# Mutating a minibinder against a DUF2288 protein

The target is a DUF2288 domain-containing protein from Halothiobacillus.

Target sequence: MTNELFPDDLSPDDLTPEERWSLFAGQTARIEWRELAPLFARGQVVLVDPALDLVDVAVAVADDNKSLVESWMQKAQFGLLDTKTAGTWAEGHTPIWAVVVHPWVLAQARQIQ

Starting binder: SPEEEDEAFEARLRARSRARLLAFFRENIQPKMLELQAAQEAGGEEEEEEIAALREELYDLFLEFLDRKQELLAERRARIRAFRAQ

Predicted complex (target, then binder):
């Protein structure tokens, strides 16, 4: 179901920054490409550079921190997931971590060793 | 009870704000993402300028989404304050 990663009863907009951080940290999870692929097809997946802390990025997006998000975009560290990277992830050898910041899913490749 | 009425009012406002943001995404961002994906799959040198332009447009739309969300949150907070003052 397309709304599995967008829970309607959670509203980070009503939380303090510390509460948002804890919420997103608890919701960050490893995901398989087959679960992410439909969201990618709908333009909902954001690629986050491995150098950034995924939870910190989620908080910044939820806080509507435009200057920080714009800075990351200019450094190519934040942007809508491209087809070349998606193709690599679809091969099934890339560990992917994700967190939902409705309507977006922020996703990041992690090296496991 | 007054607490139940407050919660129902606030839930309705939250749902409305979420629906407006989703509509903005579906109407403005999603079609551009699909155009970008098609240009990337075509993969020619001729598409490089189109891809760059679509990316920049999508970045602008993403930032506008954040602006729109801030405006809706401010409106929601003001309406909740006004409702509770009655």
């Amino acid at each position: 179901m397309t709304n599995e990663l967008f829970p309607d009863d959670l509203s980070p907009d009503d939380l303090t920054p510390e509460e948002r951080w804890s919420l997103f940290a608890g919701q960050t999870a490893r995901i398989e490409w087959r679960e992410l692929a439909p969201l990618f097809a709908r333009g909902q997946v954001v690629l986050v550079d491995p150098a950034l802390d995924l939870v910190d990025v989620a908080v910044a997006v939820a806080d509507d921190n435009k200057s920080l998000v714009e800075s990351w975009m200019q450094k190519a560290q934040f942007g809508l997931l491209d087809t070349k990277t998606a193709g690599t992830w679809a091969e099934g050898h890339t560990p992917i971590w994700a967190v939902v910041v409705h309507p977006w899913v922020l996703a990041q490749a992690r090296q496991i060793q | 009870s007054p607490e139940e009425e407050d919660e129902a009012f606030e839930a309705r406002l939250r749902a409305r704000s979420r629906a407006r943001l989703l509509a903005f995404f579906r109407e403005n961002i999603q079609p551009k993402m699909l155009e970008l994906q098609a240009a990337q799959e075509a993969g020619g040198e001729e598409e490089e300028e189109e891809i760059a332009a679509l990316r920049e447009e999508l970045y602008d739309l993403f930032l506008e989404f954040l602006d729109r969300k801030q405006e809706l949150l401010a409106e929601r907070r003001a309406r909740i304050r006004a409702f509770r003052a009655q």

Every structure and every effect on binding described here is computed, not measured.

## 1. R14Y, I29Y, Q30A

Scored R14Y, I29Y and Q30A against the starting binder. Predicted verdict: a large loss. Originally, binder Arg14 forms a salt bridge with target Asp14, Ile29 rests against target Trp104, and Gln30 hydrogen-bonds to the backbone of target Arg42. The variant cannot be placed reliably, so its contacts are unknown. Lost polar links or crowding by the larger Tyr29 could be responsible.

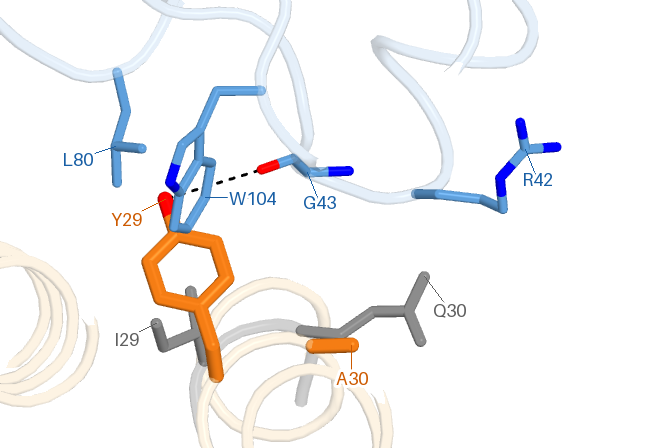
I29Y and Q30A near target Arg42 and Trp104, with old side chains gray, new ones orange and target residues blue. Here and below, any dashes link polar atoms that lie close in one sampled model; the text follows the consensus of the predictions, so the two can differ.

## 2. R14G, M33F, Q40K

Predicted binding after R14G, M33F and Q40K is much weaker. In the working design, Met33 lies against target Gly43 and Leu80, and Gln40 hydrogen-bonds to target Thr83. No dependable complex emerges. A rigid phenylalanine may fit poorly where methionine can bend, while glycine removes the Arg14 salt bridge and may loosen the binder's first helix.

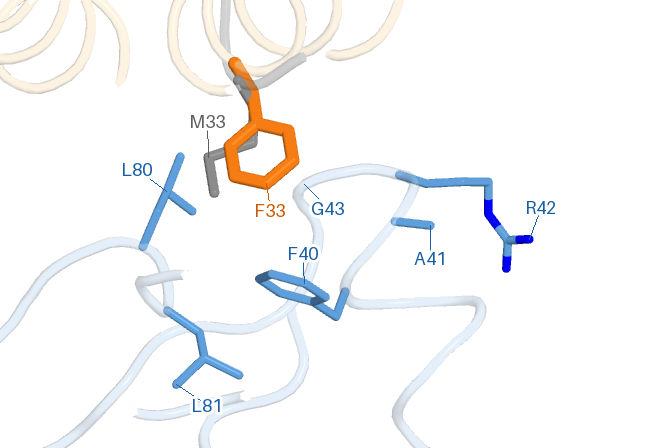
M33F beside target Phe40, Gly43 and Leu80.

## 3. F62I, L63R, L66N

Computed binding verdict, F62I, L63R and L66N in the binder: sharply worsened. Binder Phe62 normally meets target Val69, Met73, Phe78 and Trp104, flanked by the two leucines. The variant's placement is uncertain, but shrinking the ring and making its neighbours polar probably leaves this hydrophobic patch poorly covered.

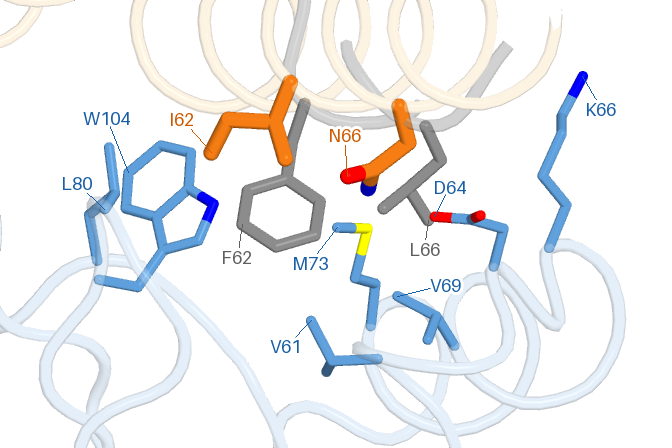
F62I and L66N overlaid on the earlier pose, near target Val69, Met73 and Trp104.

## 4. Q37H, Q70K

Scored Q37H and Q70K. Predicted verdict: a gain. Binder His37 keeps glutamine's contacts with target Phe40 and Thr83 but drops its hydrogen bond to the Phe40 backbone. Binder Lys70 bonds to the backbone of target Asp64 instead of its side chain, and Leu66 loses contact with target Lys66. A ring beside Phe40 or a positive charge near Asp64 may supply the benefit. Both mutations enter the working design.

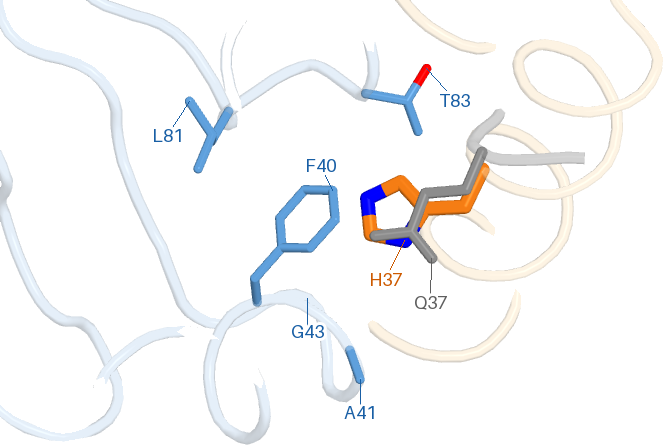
Q37H beside target Phe40, Leu81 and Thr83.

## 5. N28E, M33N, Y59A, A74Q

Modelled binding after N28E, M33N, Y59A and A74Q is stronger. Binder Asn33 only grazes target Phe40, Gly43 and Leu80, whereas methionine sat against the latter two. Ala59 still reaches target Met73, suggesting that the tyrosine ring is dispensable. Binder positions 28 and 74 make no lasting contact before or after. The contacts do not explain the gain. All four mutations carry forward.

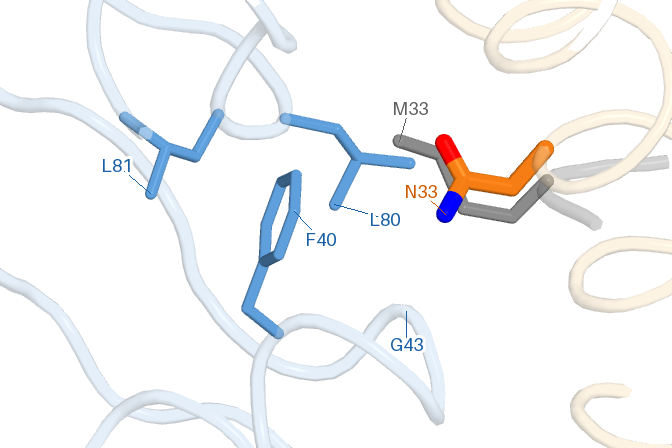
M33N near target Phe40, Gly43 and Leu80.

## 6. I29S, E41D, L66F, D67Y

Predicted binding verdict, I29S, E41D, L66F and D67Y: greatly worsened. In the working design, Ile29 touches target Trp104, Leu66 meets target Asp64 and Val69, and Asp67 pairs with target Lys66. Binder Glu41 is marginal. With no reliable model of the variant, the suspects are lost hydrophobic cover, a lost salt bridge and two bulky new rings.

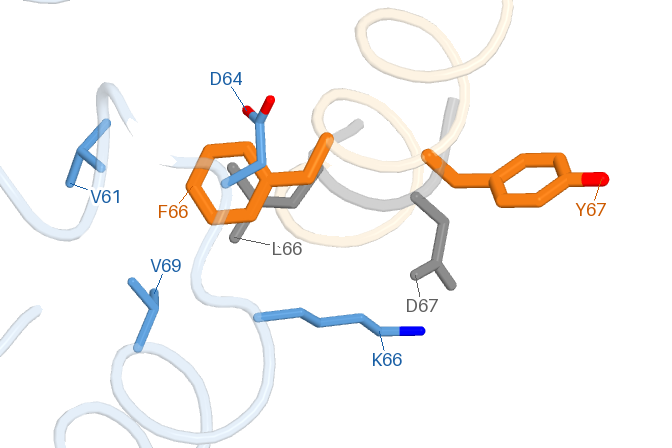
L66F and D67Y near target Asp64, Lys66 and Val69.

## 7. E47Q, E71Q, R81A

Scored E47Q, E71Q and R81A. Computed verdict: a large loss. None of these binder positions contacts the target consistently in either form. Elsewhere, binder His37 loses target Thr83 and binder Gln40 loses target Asp82. An indirect shift is possible, but these small changes hardly account for the size of the drop.

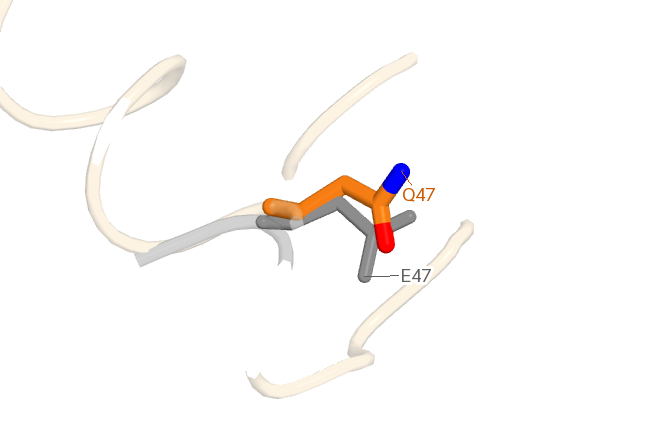
E47Q, with no target residue near enough to draw.

## 8. F25L, Q40S, F65I, K69L

Binding after F25L, Q40S, F65I and K69L is predicted to be far weaker. Binder Phe25 and Phe65 both adjoin target Trp104 in the working design. Lys69 forms a salt bridge with target Asp64 and a hydrogen bond to the backbone of target Ala62. The variant has no trustworthy placement. It lacks both rings and that charge, and Ser40 may be too short to reach target Thr83.

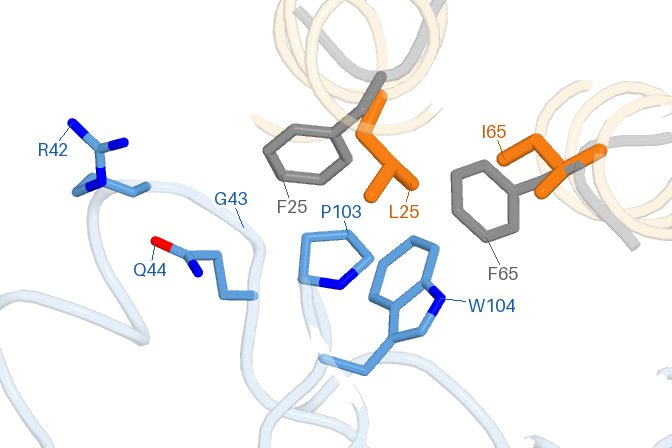
F25L and F65I overlaid on the earlier pose, near target Gln44, Pro103 and Trp104.

## 9. R55K, K69S

Modelled binding verdict, R55K and K69S: severely worsened. Binder Arg55 only brushes target Asp82, and lysine preserves its charge. Serine, however, has neither the reach nor the charge that Lys69 offers target Ala62 and Asp64. K69S is the likelier cause, although it is not tested alone and the resulting complex is uncertain.

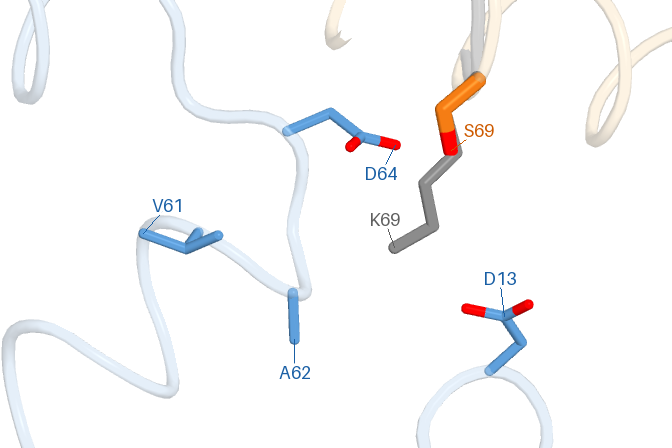
K69S overlaid on the earlier pose, near target Asp13, Ala62 and Asp64.

## 10. R14A, F25S, R26H, L66A

Scored R14A, F25S, R26H and L66A. Predicted verdict: a heavy loss. Binder Arg26 has no stable partner, but Phe25 covers target Gly43, Gln44 and Trp104, and Leu66 covers target Val69. Small replacements plausibly leave gaps under both helices, and Ala14 cannot pair with target Asp14. The model settles on no convincing arrangement.

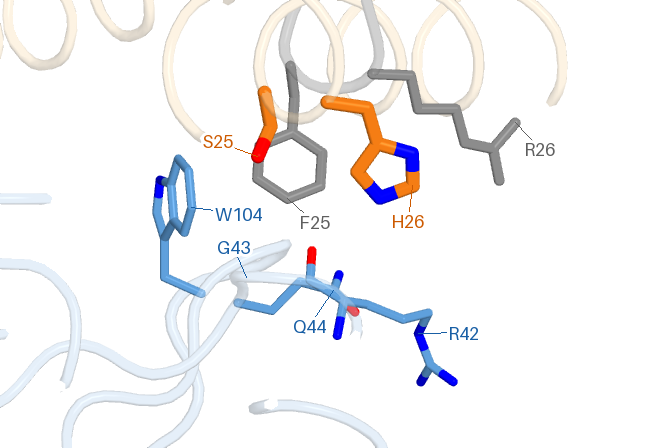
F25S and R26H near target Arg42, Gln44 and Trp104.

## 11. R55S, A59W, K69V, R76D

Expected binding after R55S, A59W, K69V and R76D is much weaker. Both binder arginines make only glancing contacts, and the variant's own contacts are unresolved. Val69 cannot keep the salt bridge to target Asp64, Trp59 may crowd target Met73, and Asp76 may repel target Asp13 and Asp14.

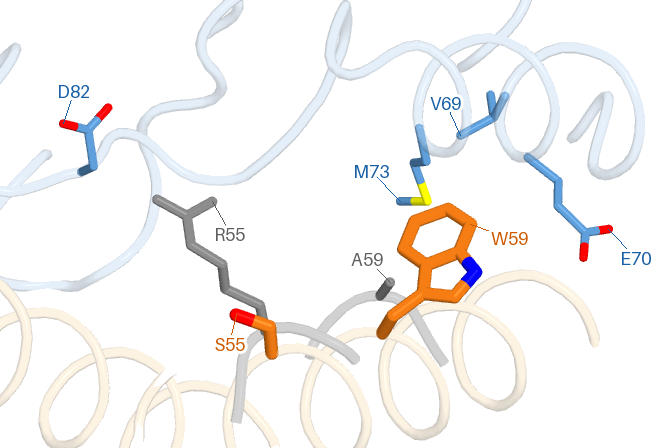
A59W and R55S overlaid on the earlier pose, near target Met73 and Asp82.

## 12. L58G, E71Q, R81A

Predicted binding verdict, L58G, E71Q and R81A: improved. Gly58 gives up leucine's contact with target Leu80, and the other two positions stay out of the interface. The binder's first helix gains contacts: Arg18 and Asn33 hydrogen-bond to the backbones of target Phe6 and Gly43, respectively, and His37 reaches target Leu80. Meanwhile, Phe25 leaves target Gly43, and Gln40 loses its bond to the side chain of target Thr83.

Removing leucine may let the first helix settle differently. E71Q and R81A also appear in variant 7, so the contrasting results point to L58G helping, E47Q hurting, or both. All three mutations here join the working design.

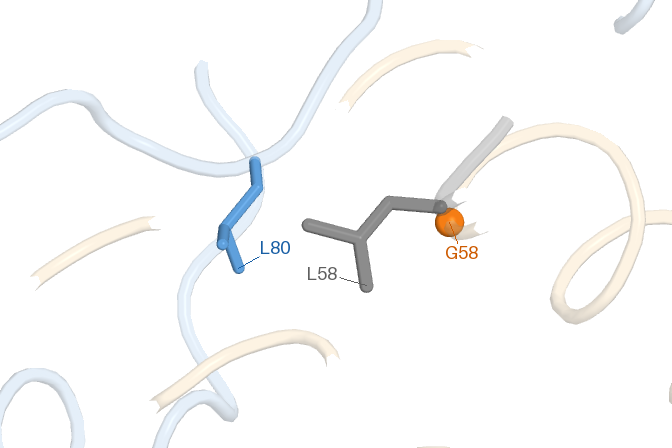
L58G beside target Leu80.

## 13. R14N, L22M, E41H

Scored R14N, L22M and E41H. Computed verdict: about neutral. Binder Asn14 loses the salt bridge to target Asp14 and merely skims target Asp8, Asp9 and Leu10. His41 touches target Thr83 more lightly than glutamate does, while Met22 newly reaches target His102 and Pro103. Gains may offset losses, so the Arg14 salt bridge appears dispensable in this combination. The working design is unchanged.

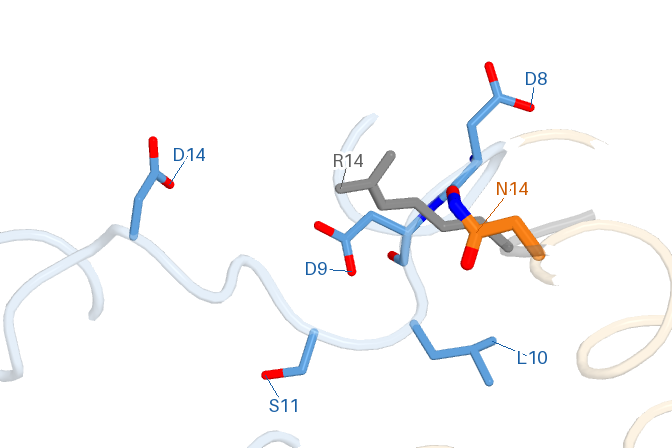
R14N near target Asp8, Asp9, Leu10 and Asp14.

## 14. R14M, F25L, R76S

Predicted binding after R14M, F25L and R76S is far weaker. The variant cannot be positioned with confidence. Binder Arg76 is peripheral and Arg14 is replaceable in variant 13, so suspicion falls on F25L. Leucine probably cannot match the broad ring that lies against target Gln44, Pro103 and Trp104.

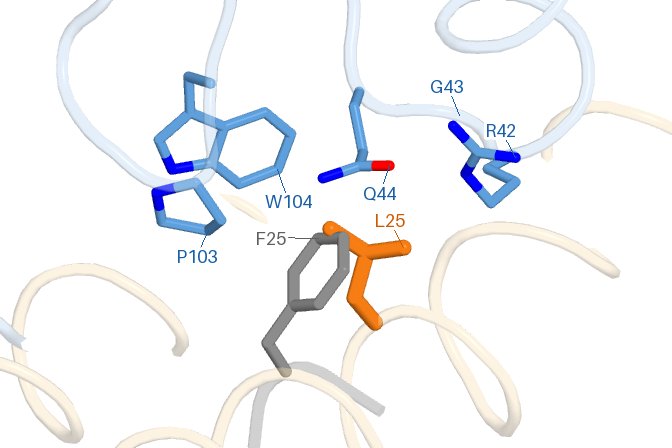
F25L beside target Gln44, Pro103 and Trp104.

## 15. N33D, D67E, K69G

Computed binding verdict, N33D, D67E and K69G: greatly worsened. In the working design, Lys69 bridges target Asp13 and Asp64, which glycine cannot do. Asp33 would bring a negative charge beside target Gly43 and Leu80, while Glu67 retains the charge that suits target Lys66. Losing the binder lysine fits earlier results, though no dependable structure confirms the cause.

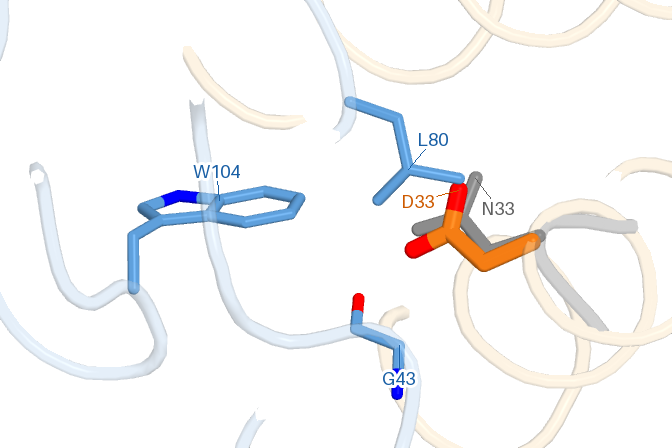
N33D overlaid on the earlier pose, near target Gly43, Leu80 and Trp104.

## 16. E41L, F65I, D67E, R76H

Scored E41L, F65I, D67E and R76H. Predicted verdict: a large loss. Binder Phe65 ordinarily sits against target Pro103 and Trp104, which a smaller, branched isoleucine may cover poorly. The contacts of Glu41 with target Thr83 and Asp67 with target Lys66 could also suffer. The bound arrangement is uncertain, and these effects cannot be separated.

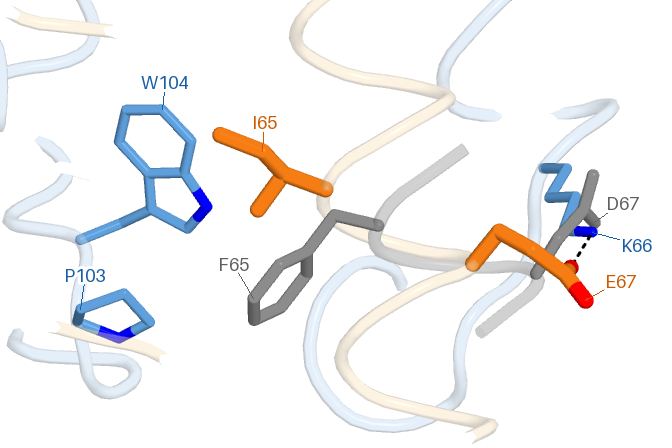
F65I and D67E near target Lys66, Pro103 and Trp104.

## 17. R18V, Q30N, A59L, F65M

Modelled binding after R18V, Q30N, A59L and F65M is much weaker. Binder Arg18 bonds to the backbone of target Phe6 and Pro7 and pairs with target Asp8, roles that valine cannot fill. Asn30 may fall short of target Arg42, Leu59 adds bulk by target Met73, and Met65 lacks an aromatic face. Without a reliable complex, each remains a candidate.

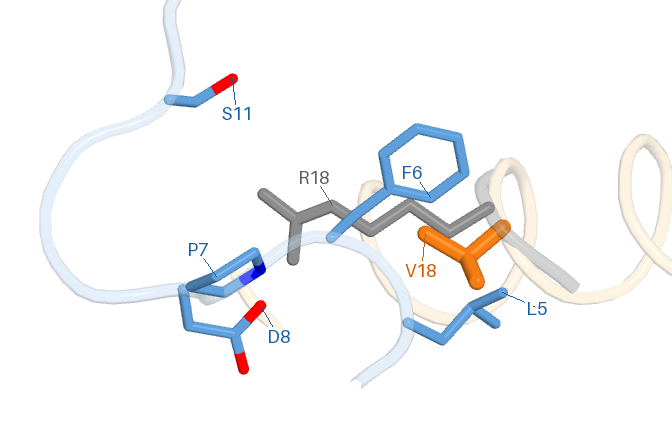
R18V overlaid on the earlier pose, near target Phe6, Pro7 and Asp8.

## 18. Q30E, F62A, K69E, R76T

Predicted binding verdict, Q30E, F62A, K69E and R76T: sharply worsened. No credible placement results. Ala62 likely leaves a cavity where phenylalanine meets target Val69, Met73, Phe78 and Trp104. Glu69 would face target Asp13 and Asp64 with a like charge, turning attraction into repulsion.

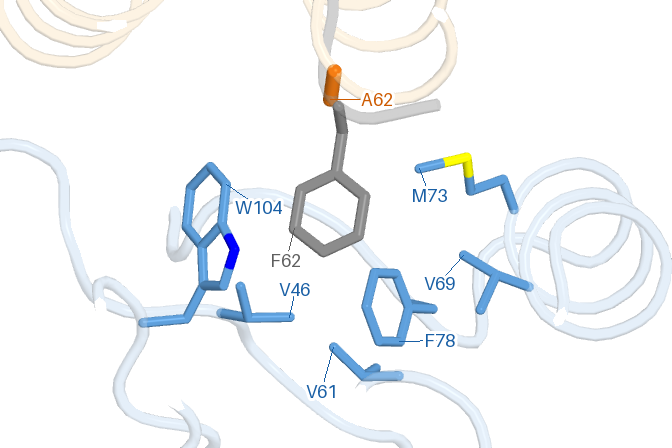
F62A overlaid on the earlier pose, near target Val69, Met73, Phe78 and Trp104.

## 19. N33L, Q40L, A59I

Scored N33L, Q40L and A59I. Computed verdict: a loss. Binder Leu33 keeps target Leu80 and gains Trp104 but forfeits the backbone hydrogen bond to target Gly43. Leu40 loses glutamine's hold on target Asp82 and Thr83, although binder Glu41 gains a bond to Thr83. Ile59 adds target Gln74, while binder Leu63 loses target Val69 and Met73. The added hydrophobic contact apparently does not repay the lost backbone bonds and disturbed packing.

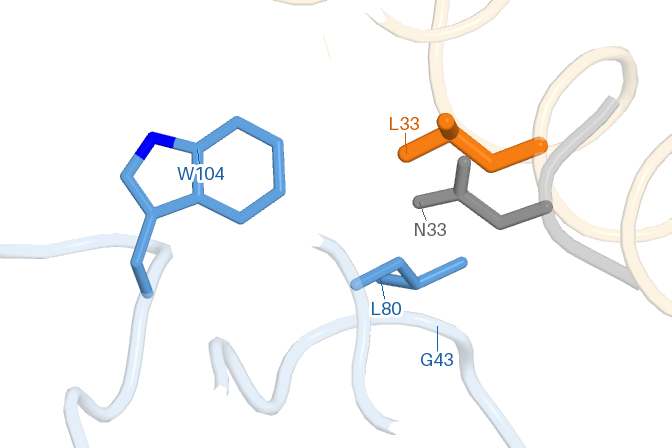
N33L beside target Gly43, Leu80 and Trp104.

## The final design

Variant 12 is the best overall, with a confidently modelled interface and far better predicted binding than the start. It carries N28E, M33N, Q37H, L58G, Y59A, Q70K, E71Q, A74Q and R81A.

Final sequence: SPEEEDEAFEARLRARSRARLLAFFREEIQPKNLELHAAQEAGGEEEEEEIAALREEGADLFLEFLDRKKQLLQERRARIAAFRAQ

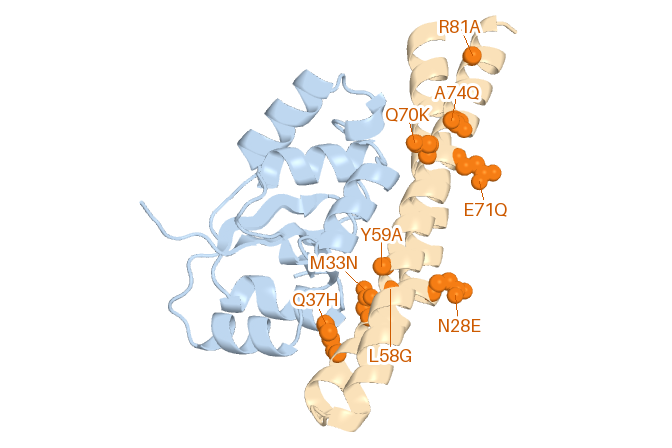
The whole final complex, with the target pale blue, the binder pale orange and side chains that differ from the start as orange spheres.

## What this target wants

Because every variant combines mutations, preferences at single positions are inferences. The predictions favor an aromatic centre: binder Phe25, Phe62 and Phe65, together with Ile29, around target Trp104, and binder Leu63 and Leu66 extending the cover over target Val69.

Around that centre, they favor matched charges, above all binder Lys69 at target Asp13 and Asp64. Binder Arg18 suits target Asp8, and Asp67 suits target Lys66, while position 14 seems more flexible. Polar Gln30, Asn33, His37 and Gln40 on the binder bond to the target backbone, and small residues are accommodated at binder positions 58 and 59.

The predictions disfavor shrinking the three phenylalanines, replacing Leu66, removing or reversing the charge of Lys69, and trading backbone hydrogen bonds for hydrophobic bulk.